A single phenylalanine stands out on the helical face of this archaeal thiamine-binding protein domain-containing protein: an aromatic ring in a site made largely of lysines and glutamates. The binder is a 121-residue nanobody, numbered sequentially along the chain rather than by an antibody scheme.

Target: MSVIIEFVIVPLGEISLSRYVAQVVKFLDKKGVKYTLTPMATIIEVPTLSEGLKIIEEAHELMFELGAKRVSTTIRIDDRRDKERKMEDKVKSVLEKVKEG

Starting nanobody: QVQLVESGGGLVQAGGSLRLSCAASGYTDSIIKVGWFRQAPGKEREGVAAMFISIGFPLYADSVKGRFTISRDKGKNTVYLQMDSLKPEDTATYYCAAKAYGSPSRGYSQWGQGTQVTVSS

Here is the predicted structure of the unmutated complex.
């Protein structure tokens, strides 16, 4: 079973965000987490909710270590336990239902 | 609860090196990050280096980049600060501090007692 988590971390009051985004990506890469960047968010796939939330707390704290004074973090969790799903399977399932429609 | 003890401070000539240790005990699996801070007499405490413990991800203040290196024991219970090319302005009391996952504290919540570093010219 896996959990899919979408999150956005915003260091408020900062003019340029590229440095912060680059460091979050570097952190996720080093951690070896399965992730996808979208224009609006970062999506991770993790074995448990607890592991996912620890990763997000780490990334949230990273913003402060990089100099942010206020951080806004939004989290959306998809924890499906009625069958096994991955990020690609969610998209595939929606596309199949569009065809059925 | 996590407890932190610093060691390795002392007197050293300018240009020399010291290695500080921060030994953590208690619920160490809960540690998100360890930071090294320093405070000279009459000055505000400042951050020097930090490490996110899960993967050993290091961060440094600009004033010490290239001279100081934060590292950890493979067991993740001891964090080190290797200080090379020391200058008299590095003279301070050095503290390690930690923040735990899910901590109610806004910042670093557990602090060591500090270790003195004195750099002579």
């Amino acid at each position: 079973m896996s959990v899919i988590i979408e999150f956005v971390i915003v260091p408020l009051g900062e003019i340029s965000l590229s440095r912060y985004v680059a460091q979050v990506v570097k952190f996720l890469d080093k951690k070896g987490v399965k992730y996808t960047l979208t224009p609006m968010a970062t999506i991770i796939e993790v074995p448990t909710l607890s592991e996912g939330l620890k990763i997000i707390e780490e990334a949230h704290e990273l913003m402060f270590e990089l100099g942010a004074k206020r951080v806004s973090t939004t989290i959306r969790i998809d924890d499906r336990r009625d069958k096994e799903r991955k990020m690609e399977d969610k998209v595939k399932s929606v596309l199949e239902k569009v065809k059925e429609g | 609860q996590v407890q932190l003890v610093e060691s390795g401070g002392g007197l050293v000539q300018a240009g020399g090196s010291l290695r500080l240790s921060c030994a953590a005990s208690g619920y160490t699996d809960s540690i998100i990050k360890v930071g090294w801070f320093r405070q000279a007499p009459g000055k505000e405490r400042e951050g020097v280096a930090a490490m996110f413990i899960s993967i050993g991800f290091p961060l440094y203040a600009d004033s010490v980049k290239g001279r100081f290196t934060i590292s950890r024991d493979k067991g993740k219970n001891t964090v080190y600060l290797q200080m090379d090319s020391l200058k008299p302005e590095d003279t301070a009391t050095y503290y390690c501090a930690a923040k735990a996952y899910g901590s109610p504290s806004r910042g670093y919540s557990q602090w060591g007692q500090g270790t003195q570093v004195t750099v002579s010219s």

That phenylalanine is the target's F27, which forms a nonpolar patch with L62. The target's K26, K30 and K31 lie on one side, and its E57, E58, E61 and E65 on the other. The nanobody covers the patch with CDR2, while CDR1 and CDR3 meet the glutamates. Every structure and every change in binding here comes from computation, not experiment. All mutations are in the binder, and each mutant is compared with its parent, the best design so far.

## Mutant 1: F57I+G102R

If F57I+G102R is made, the binder is predicted to bind far worse. In the parent, F57 of CDR2 lies against the target's K26, F27, K30 and L62, and the backbone of G102 in CDR3 hydrogen-bonds to E57. The mutant cannot be placed reliably. Losing the flat ring or crowding the loop with arginine could each be responsible.

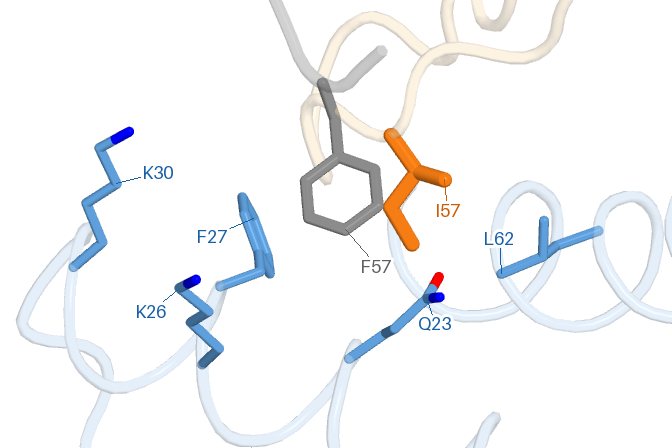
F57I beside the target's K26, F27, K30 and L62, with the old side chain gray, the new one orange and target residues blue. Dashes in these pictures mark polar contacts in a single prediction; the text follows the consensus of the predictions, so the two can differ.

## Mutant 2: I32V+P58I

Within the binder, I32V+P58I sharply decreases predicted affinity. I32 of CDR1 rests on the target's E57 and E58, while P58 of CDR2 only grazes K30. No convincing complex emerges. Valine is just one carbon shorter, and the proline may be holding CDR2 in shape, but the two effects cannot be separated.

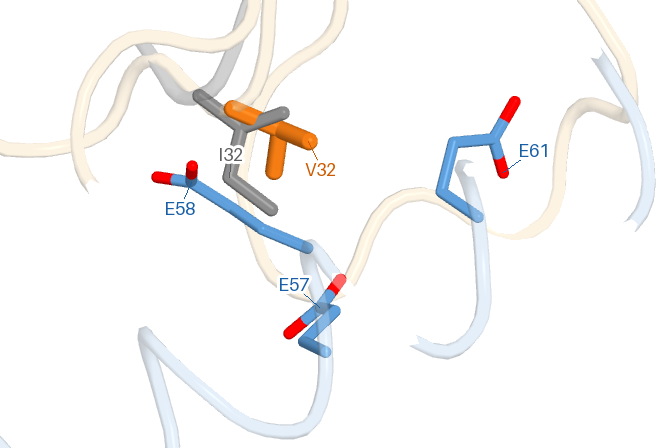
I32V with the target's E57, E58 and E61.

## Mutant 3: I32A+Y108T

For this binder, I32A+Y108T is computed to be roughly binding-neutral, so the parent stays. A32 scarcely reaches the target's E58, and T108 in CDR3 gives up the tyrosine's hydrogen bond and packing with E65. The binder's K33 also loses its salt bridge to E61 and some packing.

New contacts may compensate: backbone hydrogen bonds link binder D29 to target K54 and binder S54 to target E58, and the binder's I55 meets the target's own I55.

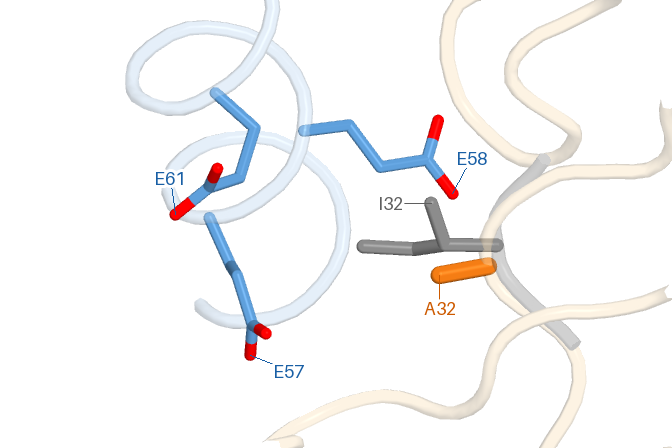
I32A next to the target's E57, E58 and E61.

## Mutant 4: Y108K

Once Y108K is made, the binder is expected to grip the target far more loosely than the parent does. Y108 both leans on and hydrogen-bonds to the target's E65, and the lysine mutant finds no dependable binding position. Lysine looks like a natural partner for glutamate, but the binder's K33 already pairs with E65, so another positive charge may be unwelcome.

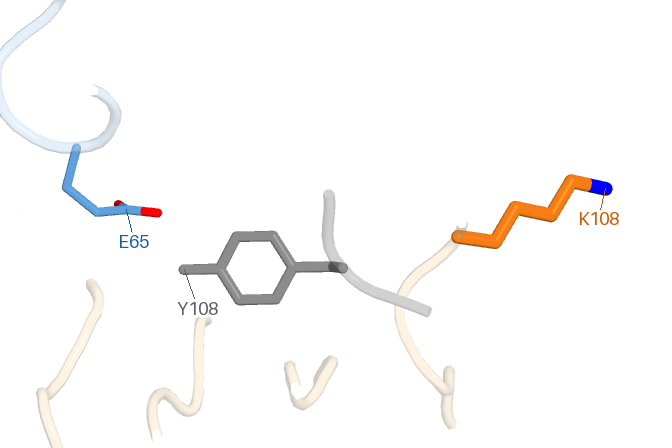
Y108K and the target's E65, with the mutant laid onto the parent's pose.

## Mutant 5: A50D+F57T

With A50D+F57T, the binder is predicted to bind far worse, and its placement becomes uncertain. A50 of CDR2 sits at the edge of the target's E65, where an aspartate would bring like charges together. Threonine at 57 offers much less surface to the target's K26, F27, K30 and L62. Either could account for the loss.

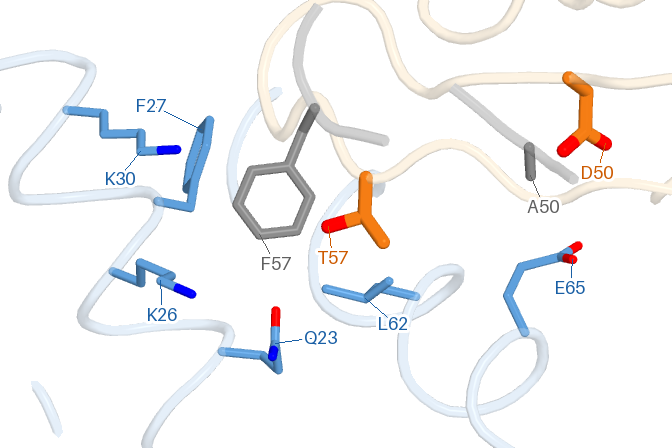
F57T and A50D with the target's Q23, K26, F27, K30, L62 and E65.

## Mutant 6: G56D+G102S

The G56D+G102S change increases the binder's predicted affinity, and this mutant becomes the parent. The contacts do not show why. D56 in CDR2 merely brushes the target's K30, as glycine did, and S102 keeps the backbone hydrogen bond to E57. Aspartate may benefit from the nearby target lysines, and replacing glycines may steady the loops.

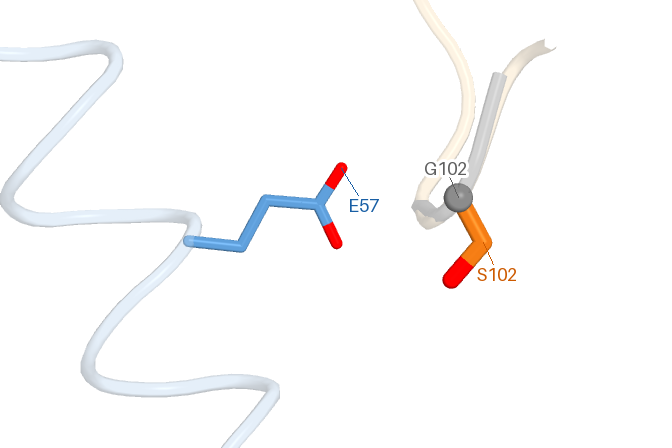
G102S beside the target's E57.

## Mutant 7: I32N+I55Q

For this binder, I32N+I55Q severely hinders binding in the prediction. The parent's I32 now spans the target's E57, E58 and E61, and its I55 in CDR2 nestles against F27, K30 and K31. With amides at both positions, no trustworthy pose remains. Charged side chains have nonpolar stems, and the mutant may cover these less well at one or both sites.

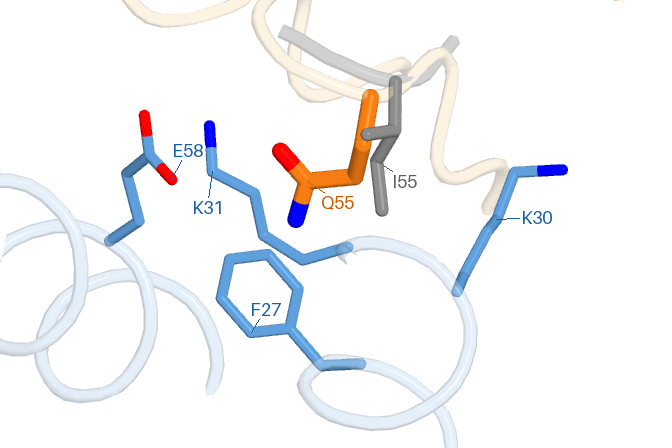
I55Q among the target's F27, K30, K31 and E58.

## Mutant 8: Y108R

Once Y108R is made, the modelled binder grips more loosely than the parent. Arginine makes no lasting contact with the target, so the tyrosine's hold on E65 goes unreplaced. The binder's K33 stops packing against E61, although S102 gains a hydrogen bond to E57. Both basic residues have now fared poorly here, while threonine was tolerated alongside I32A, which suggests that the added charge or length is part of the problem.

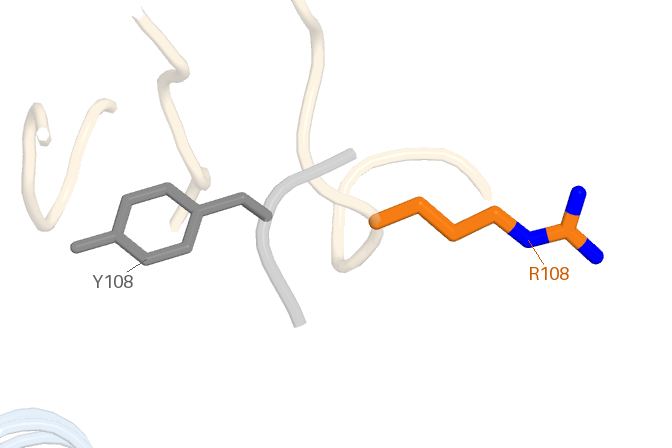
Y108R with the parent laid onto the new pose and no target residue close enough to draw.

## Mutant 9: F57Y

If F57Y is made, the binder is predicted to bind about equally well, and the parent keeps its phenylalanine. Tyrosine preserves the ring's contact with the target's K26 and F27, reaches K30 and adds a hydrogen bond to Q23. That bond may earn little because both partners could otherwise bond to water.

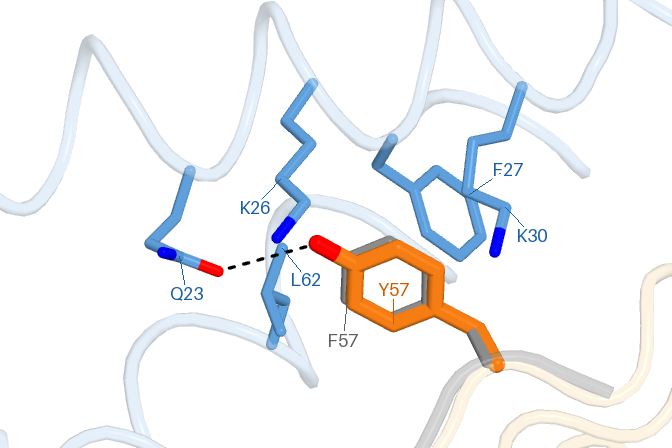
F57Y with the target's Q23, K26, F27, K30 and L62.

## Mutant 10: I32T+I55L

Within the binder, I32T+I55L greatly lowers computed affinity. The whole pose shifts. T32 touches the target's K54 and E58, leaving E57 and E61, while L55 abandons K30 and K31 to sit against F27, E58 and L62.

The binder's F52 loses the target's F27, and its S54 loses a hydrogen bond to K31. New backbone hydrogen bonds to the target's K54 and E58 apparently cannot make up for the displaced CDR2.

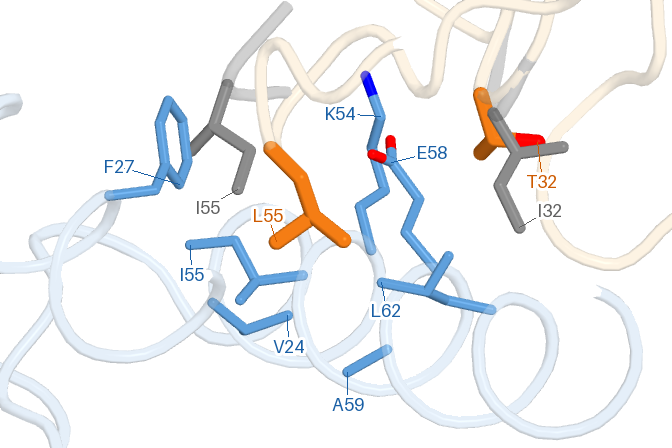
I55L and I32T near the target's F27, K54, E58 and L62, with the parent laid onto the new pose.

## Mutant 11: A50S+I55L

A50S+I55L is predicted to hinder binding badly. S50 turns the alanine's packing against the target's E65 into a hydrogen bond, but L55 keeps only F27, losing K30 and K31. The binder's F52 and F57 both come off F27, and F57 also leaves K26. Both mutants carrying L55 separate F52 from F27, so leucine's shape is a suspect, though it is never tested alone.

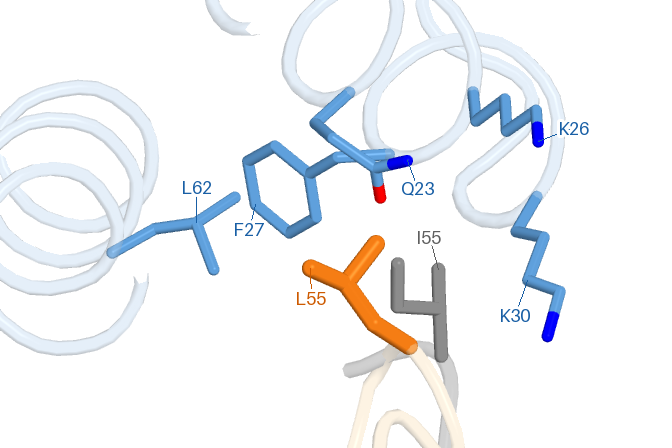
I55L near the target's K26, F27, K30 and L62, with the parent laid onto the new pose.

## Mutant 12: R106P

Once R106P is made, the binder is expected to grip more tightly, and the mutation is carried forward. Arginine and proline alike only skim the target's E61, so direct contact does not explain the gain. Proline restricts the backbone and may help hold CDR3 in its binding shape.

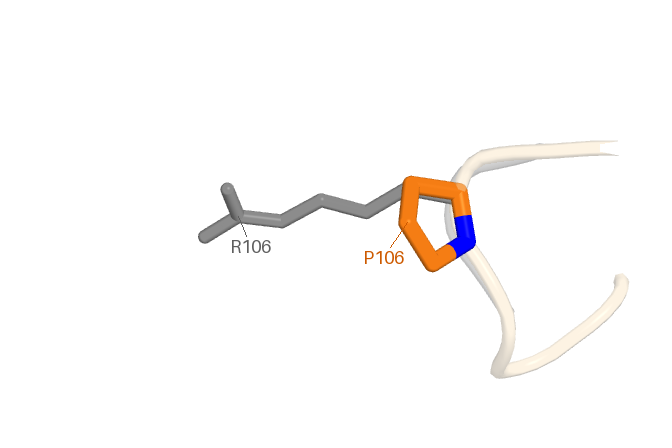
R106P, with no target residue near enough to be drawn.

## Mutant 13: I32L+I55N

If I32L+I55N is made, the binder is predicted to bind better, making this the new parent. L32 keeps the isoleucine's contacts with the target's E57, E58 and E61. N55 stays against F27, K30 and K31 and adds a hydrogen bond to the backbone of F27. The binder's K99 in CDR3 also gains a salt bridge to E61. Asparagine seems to supply a polar contact without disturbing the fit, but the credit belongs to the pair.

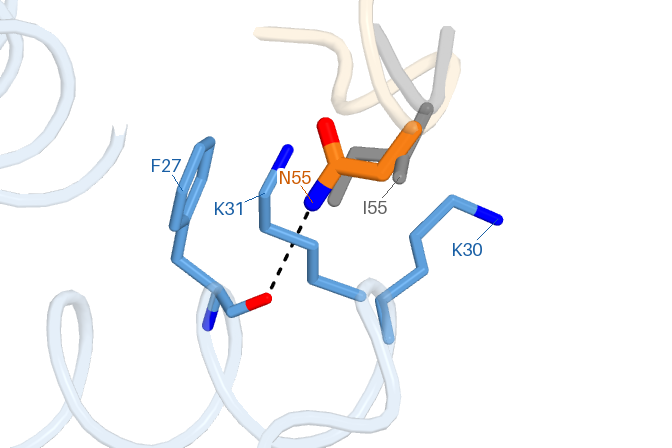
I55N against the target's F27, K30 and K31.

## Mutant 14: F52S

The F52S change causes a large drop in predicted affinity. F52 of CDR2 sits at the heart of the interface, touching the target's F27 and L62 as well as E58, E61 and E65. With serine there, no credible complex forms. The ring probably fills the space between the helices, and a small hydroxyl side chain would leave it empty.

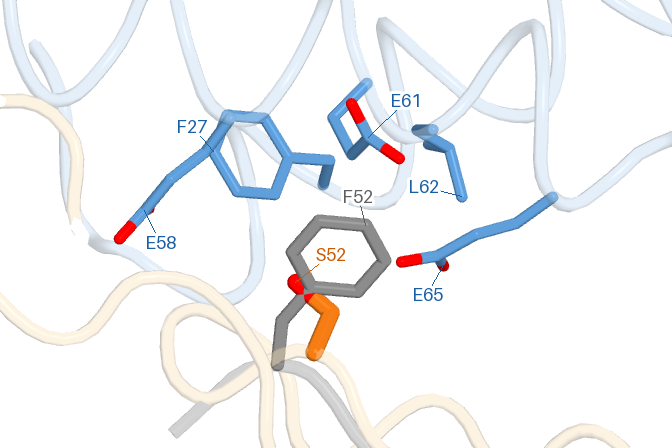
F52S surrounded by the target's F27, E58, E61, L62 and E65.

## Mutant 15: F57L

For this binder, F57L hinders predicted binding. Leucine still meets the target's F27 and K30 but no longer reaches K26. Since tyrosine is tolerated, the position seems to need the breadth of an aromatic ring as well as nonpolar character.

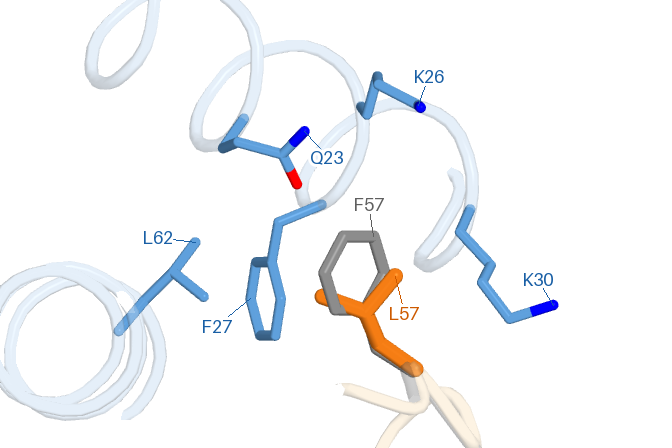
F57L alongside the target's K26, F27 and K30.

## Mutant 16: S102G

Once S102G is made, the binder should, by computation, grip about as tightly as the parent, which keeps its serine. The hydrogen bond to the target's E57 comes from the backbone and survives the reversion. This hints that G56D supplied the earlier gain, although the binder has changed elsewhere since then.

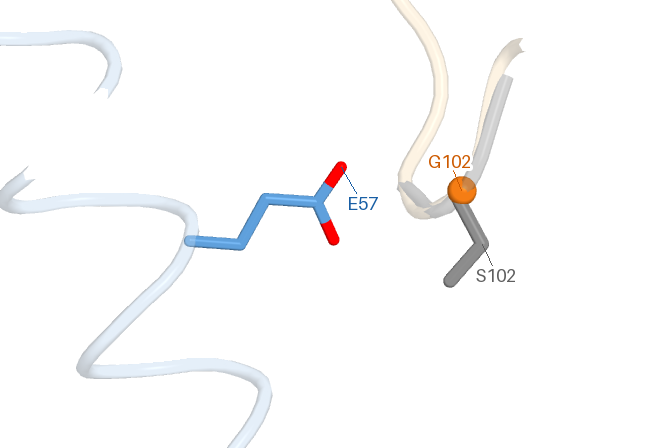
S102G next to the target's E57.

## Mutant 17: L32F+P106L

With L32F+P106L, the binder is predicted to bind far worse. F32 retains the target's E61 but loses E57 and E58, and L106 has no persistent target contact. The binder's K99 loses its salt bridge to E61, K33 its packing against E61, and N55 its contact with K30. The ring may be too bulky, or CDR3 may slacken without proline.

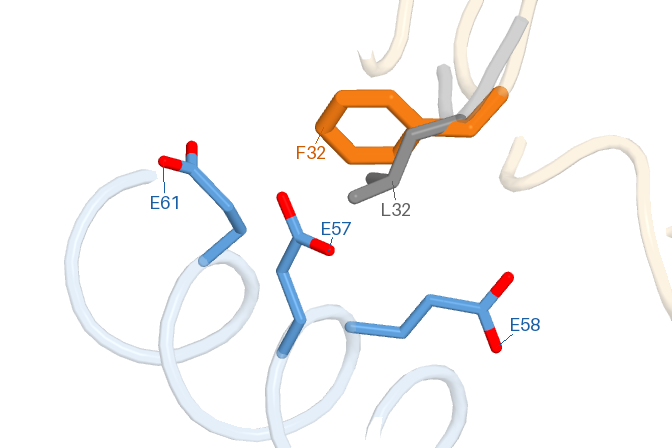
L32F with the target's E57, E58 and E61.

## What the target wants

The best design is mutant 13, carrying I32L+I55N+G56D+G102S+R106P. It is predicted to bind far better than the starting nanobody, with a confidently modelled interface.

Final nanobody: QVQLVESGGGLVQAGGSLRLSCAASGYTDSILKVGWFRQAPGKEREGVAAMFISNDFPLYADSVKGRFTISRDKGKNTVYLQMDSLKPEDTATYYCAAKAYSSPSPGYSQWGQGTQVTVSS

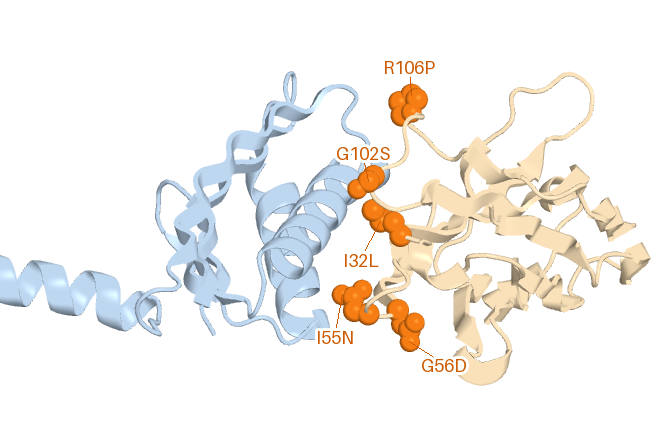
The final complex, with the target pale blue, the binder pale orange and side chains that differ from the start as orange spheres.

The predictions favor aromatic cover for the target's nonpolar patch: phenylalanine at binder position 52, and phenylalanine or tyrosine at 57, with L59 against the target's L62 and E65. Beside these, the binder's N55 bonds to the backbone of F27, and its S54 to K31 and E58. Asparagine at 55 is favored together with leucine at 32, which lies across the glutamate stems.

Along the acidic stretch, the binder's K33 forms salt bridges to E61 and E65, and its K99 to E61. Its Y101 and Y108 combine packing with hydrogen bonds to E58 and E65 respectively. Of these, only Y108 is varied, so the others are supported by contacts alone. Position 102 bonds through its backbone and accepts glycine or serine. At the margins, proline is favored at 106, and probably aspartate at 56.

The predictions argue against serine at 52, nonaromatic residues at 57 and basic residues at 108, and, less certainly, against leucine at 55 or phenylalanine at 32. Opposite charge or an extra hydrogen bond is no guarantee of a gain, and a new polar contact appears most useful when the binder's rings stay seated on the target's F27.